User: What surface does this antibody Fv cover on its target, protein sof1 from Mucorineae?

Target: MHDRTSPDPVTYLGYPICSSLSQRNLAFQQLYNNIQQCIHIHSQRNLSIRGRATVLNTLIFSKLWHVMRNFIFTKAQLLSLRSLGSSFINFRIFPKLSFRILQQPRHHGGLQVLDPIVQQQAL

Starting design: VH: EVQLVESGGGLVQPGGSLRLSCAASGLTISDYNMSWVRQAPGKGLEWVSVFDIYGGTLNADSVKGRFTISRDNSKNTLYLQMNSLRAEDTAVYYCARLDDYYYFDVWGQGTTVTVSS VL: DIQMTQSPSSLSASVGDRVTITCRASQSTYNLLNWYQQKPGKAPKLLIYANDNLESGVPSRFSGSGSGTDFTLTISSLQPEDFAIYYCQEVRFSPGLITFGPGTKVDIK

Here is the predicted structure of the unmutated complex.
């Protein structure tokens, strides 16, 4: 990895206000595919459910956090990425845990999964 | 109360042009993604066009190059300029708000466009 | 682009019946599937967004499920006001941004 990526996260001004909707959607498609591939790789590991949550926040969604410095995504786009993460954690888990539970602090029985929608609002 | 009121529909010959308007009240149009959705007689719904909150636009392939969505924030009004109209463009045209979660939560009552010779 | 199908295209059912409507996409989706109800002469009304989220003011007898390419709307106990046409709607982040299914008509038996 190199330092040539955007070092100044002017997310509001770094979003081309005049860019076409098609261009923004293409950037999202590329990110979604990258995250899917990352999930596939980590799904081959023998991780506990807590391990999956940690990997999701730090290794898988790190690609999302990086891009958020320069892009604002719609809530629909962020919700679809959240759905990928929830599926990764819930793989072979029954009954499935809702995202509301996954995002809770661990002392409340949750897994501290970061919500992409909340993270974009905080940036 | 939030309302969207479409106007400008009517009878037009193939190859003709028509401009639809959608006047919004109870919401500021520039704060939302705004869209046109149409429904041919006895048929299902078809998305036509969107104007997003950042000023980006996207048209369905079926109308690309013929229809142009625009808005006038000072009049709180959305427009659809329809050129080179064809018989298959005959439909009720709805103005609708597209939530940031990409569902349609507010709809107008529709305006009817008939394209026939 | 993406093709959406709905099964069945129409059905007849009695009040109190459990009704299941299926929506299928020709390609894998972003799991952003919405459901609408439309009564004659009216604009559509949102029921379910993002697969399984119930819109405010919609009765709890409506539920959604599914992911990938296959999605289901369920009415647990059909009521007289539920006779309508139901549409699914998919979102892609591409030139075919929004696609509706062809609709499922639910009639009184």
């Amino acid at each position: 990895m190199h330092d040539r990526t955007s070092p100044d996260p002017v997310t509001y001004l770094g979003y081309p206000i005049c860019s076409s909707l098609s261009q923004r959607n293409l950037a999202f498609q590329q990110l979604y595919n990258n995250i899917q591939q990352c999930i596939h790789i980590h799904s081959q590991r023998n991780l506990s459910i807590r391990g999956r949550a940690t990997v999701l926040n730090t290794l898988i969604f790190s690609k999302l956090w990086h891009v958020m410095r320069n892009f604002i995504f719609t809530k629909a786009q962020l919700l679809s990425l959240r759905s990928l993460g929830s599926s990764f954690i819930n793989f072979r888990i029954f009954p499935k845990l809702s995202f509301r539970i996954l995002q809770q602090p661990r002392h409340h029985g949750g897994l501290q999964v970061l919500d992409p929608i909340v993270q974009q609002q905080a940036l | 109360e939030v309302q969207l009121v479409e106007s400008g529909g009517g009878l037009v010959q193939p190859g003709g042009s028509l401009r639809l308007s959608c006047a919004a009240s109870g919401l500021t149009i520039s704060d939302y993604n705004m869209s046109w959705v149409r429904q041919a007689p006895g048929k299902g719904l078809e998305w036509v066009s969107v104007f997003d909150i950042y000023g980006g636009t996207l048209n369905a392939d079926s109308v690309k190059g013929r229809f142009t969505i625009s808005r006038d924030n000072s009049k709180n009004t959305l427009y659809l300029q329809m050129n080179s109209l064809r018989a298959e463009d005959t439909a009720v045209y709805y103005c609708a708000r597209l939530d940031d979660y990409y569902y349609f939560d507010v709809w107008g009552q529709g305006t009817t466009v008939t394209v026939s010779s | 682009d993406i093709q959406m199908t709905q099964s069945p295209s129409s059905l007849s059912a009695s009040v109190g019946d459990r009704v299941t409507i299926t929506c299928r996409a020709s390609q894998s989706t972003y799991n952003l599937l919405n459901w609408y109800q439309q009564k004659p002469g009216k604009a559509p009304k949102l029921l379910i967004y993002a697969n399984d989220n119930l819109e405010s003011g919609v009765p709890s007898r409506f539920s959604g499920s599914g992911s990938g390419t296959d999605f289901t709307l369920t009415i647990s106990s059909l009521q007289p006001e539920d006779f309508a046409i139901y549409y699914c709607q998919e979102v892609r982040f591409s030139p075919g941004l929004i696609t509706f299914g062809p609709g499922t008509k639910v009639d009184i038996k």

Expert: It covers a mostly helical patch, including Leu21, Arg24, Phe28 and Tyr32, much of the stretch from Thr74 to Ser80, and Ile117. Binder residues carry HC or LC for the heavy or light chain, numbered sequentially along each; unprefixed residues are the target's. All structures and outcomes here are computed predictions, plausible but untested by experiment.

User: After HC p.Ile53Ala, HC p.Tyr54Gly and LC p.Ser94Gly, does the Fv bind more or less avidly?

Expert: Far less avidly, the model suggests. In CDR-H2, HC Tyr54 originally rests against Arg24 and HC Ile53 has no stable contact, while LC Ser94 in CDR-L3 grazes Asn25 and Gln29. The variant has no reliable placement on the target, and this result alone cannot single out a cause.

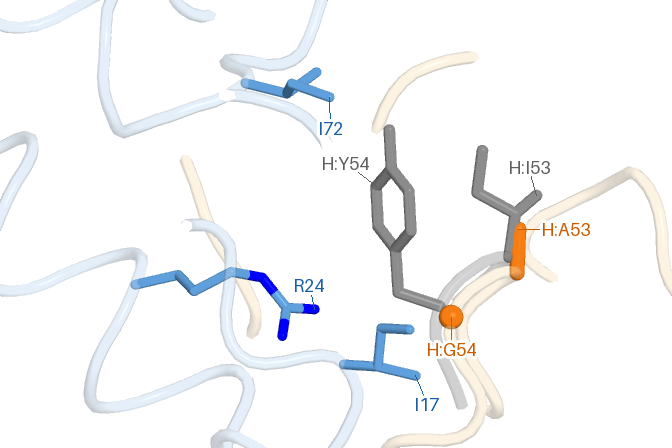
HC p.Tyr54Gly and p.Ile53Ala are overlaid on the earlier pose near Ile17, Arg24 and Ile72, with old side chains gray, new ones orange and target residues blue. Only one of the repeated predictions is pictured each time, with dashes for its possible hydrogen bonds; some don't hold up in repeat predictions, and the text doesn't count them.

User: Should LC p.Leu32Phe be considered a gain-of-binding variant?

Expert: No, it loses much of its predicted binding. LC Leu32 in CDR-L1 nestles against Ala76, Leu79 and Ser80. With phenylalanine no convincing complex emerges, perhaps because the rigid ring is too bulky to lie against that helix.

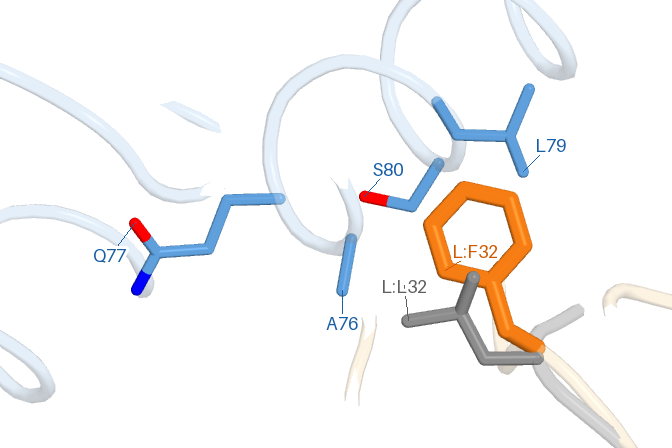
LC p.Leu32Phe is superimposed on the earlier pose beside Ala76, Gln77, Leu79 and Ser80.

User: In the model, do HC p.Asp52Pro, LC p.Phe93Asn and LC p.Ser94Thr together tighten or loosen the complex?

Expert: They loosen the modelled complex greatly, leaving its arrangement uncertain. HC Asp52 in CDR-H2 starts with a salt bridge to Arg24, which proline cannot form. LC Phe93 in CDR-L3 lies against Asn25, Phe28, Ala76 and Gln77, a surface that small, polar asparagine probably covers poorly. Either loss could matter, as could the branching added at LC position 94.

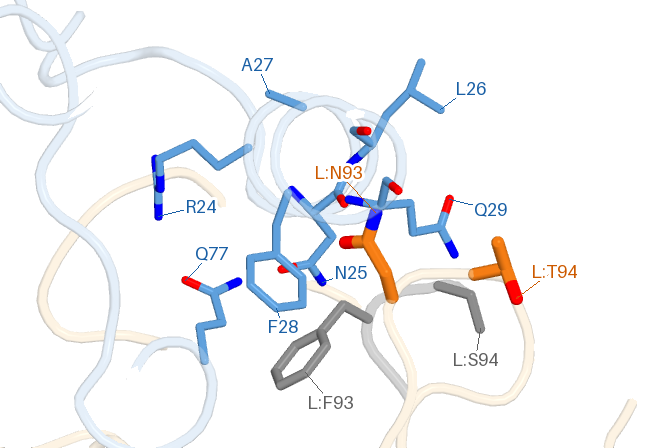
LC p.Phe93Asn and p.Ser94Thr are overlaid on the earlier pose near Asn25, Phe28, Gln29 and Gln77.

User: Describe the binding consequence of combining HC p.Gly56Tyr, HC p.Tyr101Gln and LC p.Ser94Leu.

Expert: Decline, predicted to be steep. HC Tyr101 in CDR-H3 normally covers Lys75, Leu79 and Ile117, and glutamine offers less nonpolar surface. The other mutations add bulk where contact is light, including where HC Gly56 skims Leu21 and Arg24. The new contacts are too uncertain to separate these effects.

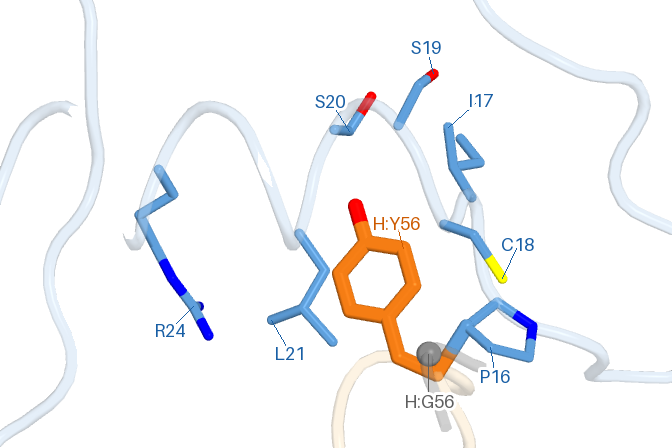
HC p.Gly56Tyr appears with target residues including Ser20, Leu21 and Arg24.

User: If LC p.Tyr30Leu, LC p.Ala50Trp and LC p.Phe93Leu were adopted, would they be worth keeping?

Expert: No, predicted binding falls sharply. LC Tyr30 in CDR-L1 leans on Phe28, Tyr32 and Ser80, so this variant removes both binder rings around Phe28. It also puts tryptophan where LC Ala50 in CDR-L2 just reaches Leu79. Lost packing or crowding might explain why it finds no clear fit.

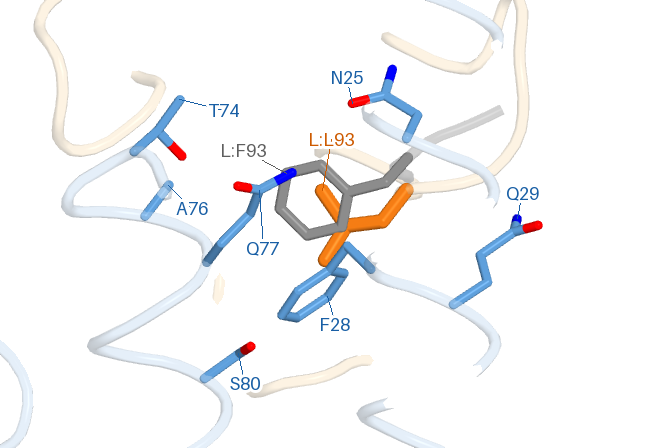
LC p.Phe93Leu is laid onto the earlier pose near Asn25, Phe28, Ala76 and Ser80.

User: After LC p.Tyr30Val alone, is binding more or less avid?

Expert: Less avid, it seems from the prediction. Valine is hydrophobic but probably too short to span Phe28, Tyr32 and Ser80 as tyrosine does, although its own contacts cannot be established.

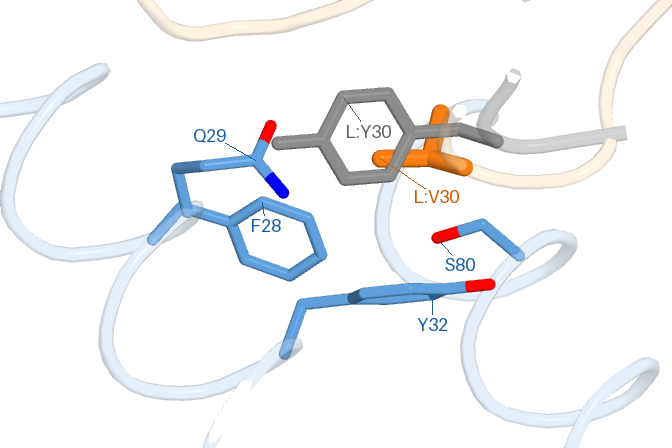
LC p.Tyr30Val is shown with Phe28, Gln29, Tyr32 and Ser80.

User: Does HC p.Tyr101Trp count as a gain-of-binding variant?

Expert: No, a large loss is predicted, with no dependable docking. Being aromatic is apparently insufficient here: the surface formed by Lys75, Leu79 and Ile117 may suit tyrosine's shape better than the broader indole.

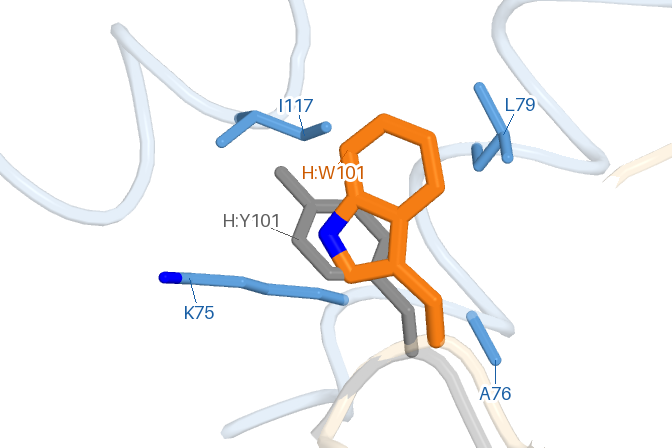
HC p.Tyr101Trp is shown with Lys75, Ala76, Leu79 and Ile117.

User: Does LC p.Phe93Leu by itself tighten or loosen the modelled complex?

Expert: It loosens the modelled complex severely, and the Fv no longer settles into place. Leucine could in principle keep the backbone hydrogen bond that LC Phe93 makes to Gln29, so the likelier loss is the flat ring's fit against Phe28 and its neighbours.

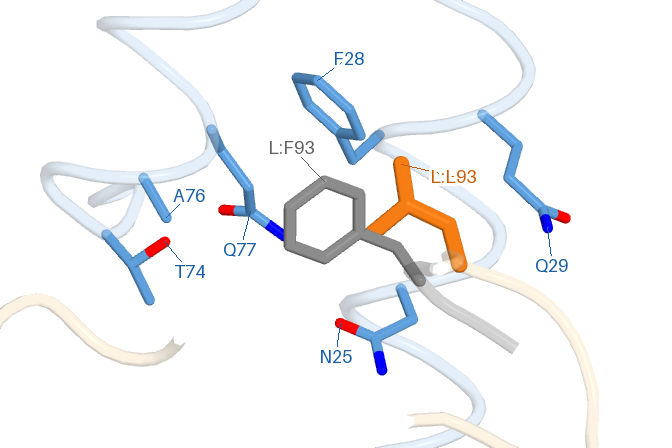
LC p.Phe93Leu is superimposed on the earlier pose beside Asn25, Phe28, Gln29 and Gln77.

User: What follows for binding from HC p.Tyr101Ile, LC p.Ala50Pro and LC p.Phe93Leu?

Expert: Decline, and a large one in the model, with the new contacts unresolved. The leucine is already damaging alone, so the effects of removing the ring beside Ile117 and putting proline near Leu79 remain unknown.

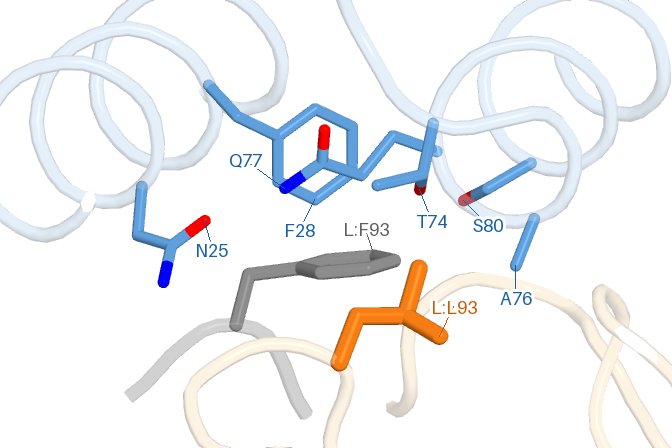
LC p.Phe93Leu appears among Asn25, Phe28, Thr74, Ala76, Gln77 and Ser80.

User: Would HC p.Ile53Ala alone be worth adopting for binding purposes?

Expert: No, computed binding drops steeply, and the starting design remains the best design so far. The isoleucine has no lasting hold on the target, so contacts do not explain why the variant lacks a trustworthy placement.

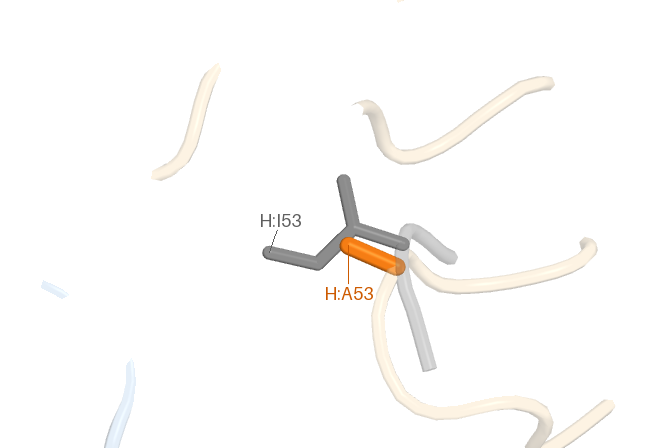
HC p.Ile53Ala is shown with no target residue close enough to draw.

User: After HC p.Tyr54Gly, LC p.Glu55Tyr and LC p.Ser94Gly, does the Fv bind more or less avidly?

Expert: Far more avidly, the model suggests, and all three mutations carry forward into the best design so far. HC Gly54 gives up the packing against Arg24, LC Gly94 still grazes Asn25 and Gln29, and LC position 55 in CDR-L2 has no stable contact before or after. Elsewhere, the backbone of LC Tyr30 gains a hydrogen bond to Ser80. Altered loop flexibility or charge may help the Fv seat itself, but this comparison credits no single mutation.

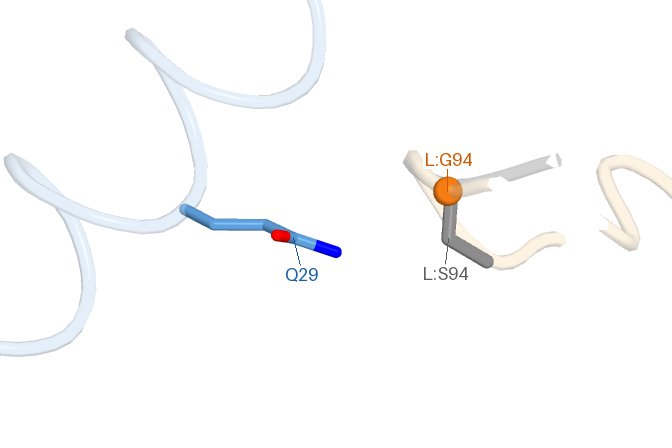
LC p.Ser94Gly is shown beside Gln29.

User: On that background, is HC p.Val50Ala a gain-of-binding variant?

Expert: No, it is predicted to lose binding heavily. HC Val50 in CDR-H2 brushes Leu21, whereas alanine makes no consistent contact. That small difference hardly explains the drop, so valine may also brace neighbouring binder residues.

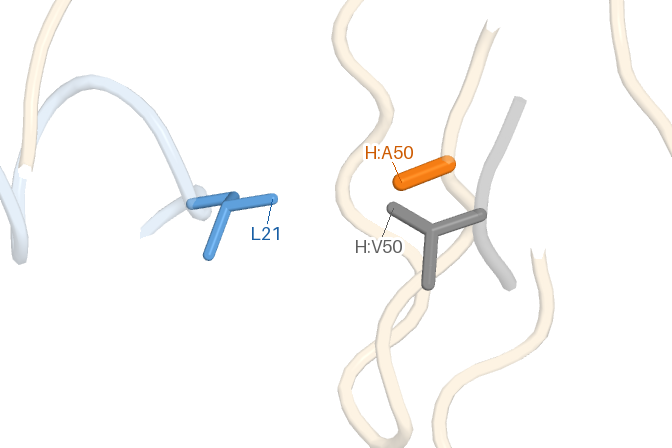
HC p.Val50Ala is shown beside Leu21.

User: Does HC p.Asp100Gln tighten or loosen the computed complex?

Expert: It loosens the computed complex drastically, so aspartate stays. HC Asp100 in CDR-H3 sits against Thr74 and Lys75 and hydrogen-bonds to the backbone of Lys75 and Ala76. Glutamine yields no well-defined arrangement; its extra length may upset this close fit, and it lacks a negative charge to complement the lysine.

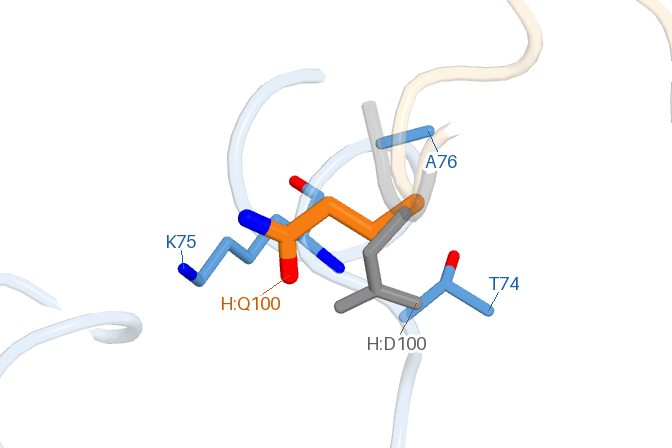
HC p.Asp100Gln is overlaid on the earlier pose beside Thr74, Lys75 and Ala76.

User: Describe the binding consequence of HC p.Ile53Ala on the best design so far.

Expert: Improvement, as predicted on this background, so the mutation is kept. Neither side chain holds a contact with the target, which leaves the reversal unexplained. Possibly the neighbouring HC Gly54 changes how the loop accommodates alanine, but that cannot suffice, since the first variant has both. That variant differs from this one only in lacking LC p.Glu55Tyr, which therefore matters in this combination.

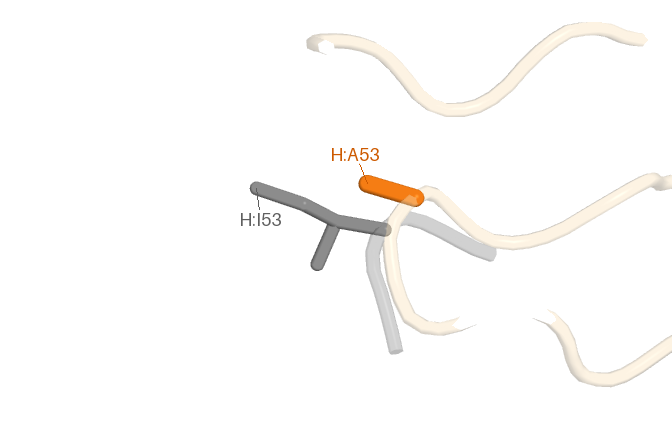
HC p.Ile53Ala appears without target residues, none being near enough to draw.

User: Which design is best overall, and what does this target want from a binder?

Expert: The best combines HC p.Ile53Ala, HC p.Tyr54Gly, LC p.Glu55Tyr and LC p.Ser94Gly. It is predicted to bind far better than the start, with moderate confidence in the interface.

Final design: VH: EVQLVESGGGLVQPGGSLRLSCAASGLTISDYNMSWVRQAPGKGLEWVSVFDAGGGTLNADSVKGRFTISRDNSKNTLYLQMNSLRAEDTAVYYCARLDDYYYFDVWGQGTTVTVSS VL: DIQMTQSPSSLSASVGDRVTITCRASQSTYNLLNWYQQKPGKAPKLLIYANDNLYSGVPSRFSGSGSGTDFTLTISSLQPEDFAIYYCQEVRFGPGLITFGPGTKVDIK

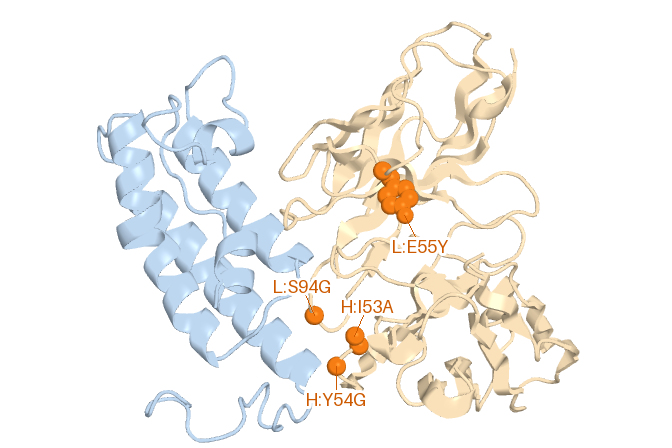
The whole final complex shows the target in pale blue, the binder in pale orange and side chains differing from the start as orange spheres.

The predictions favor aromatic rings at LC Tyr30 and LC Phe93 around Phe28, tyrosine at HC position 101 against Lys75, Leu79 and Ile117, and leucine at LC position 32. They also favor the short, acidic HC Asp100 beside Lys75, and valine at HC position 50. The best design retains the salt bridge from HC Asp52 to Arg24 and the packing of HC Leu58 against Leu21, with hydrogen bonds from HC Tyr102 to Arg24 and from the LC Arg92 backbone to Gln29, though no variant isolates these.

The predictions argue against swapping the central rings for smaller side chains, or enlarging LC Leu32, HC Asp100 or HC Tyr101. The modelled gains come from positions at or beyond the edge of the interface, where mutations are best judged in combination, since the same one can hurt on one background and help on another.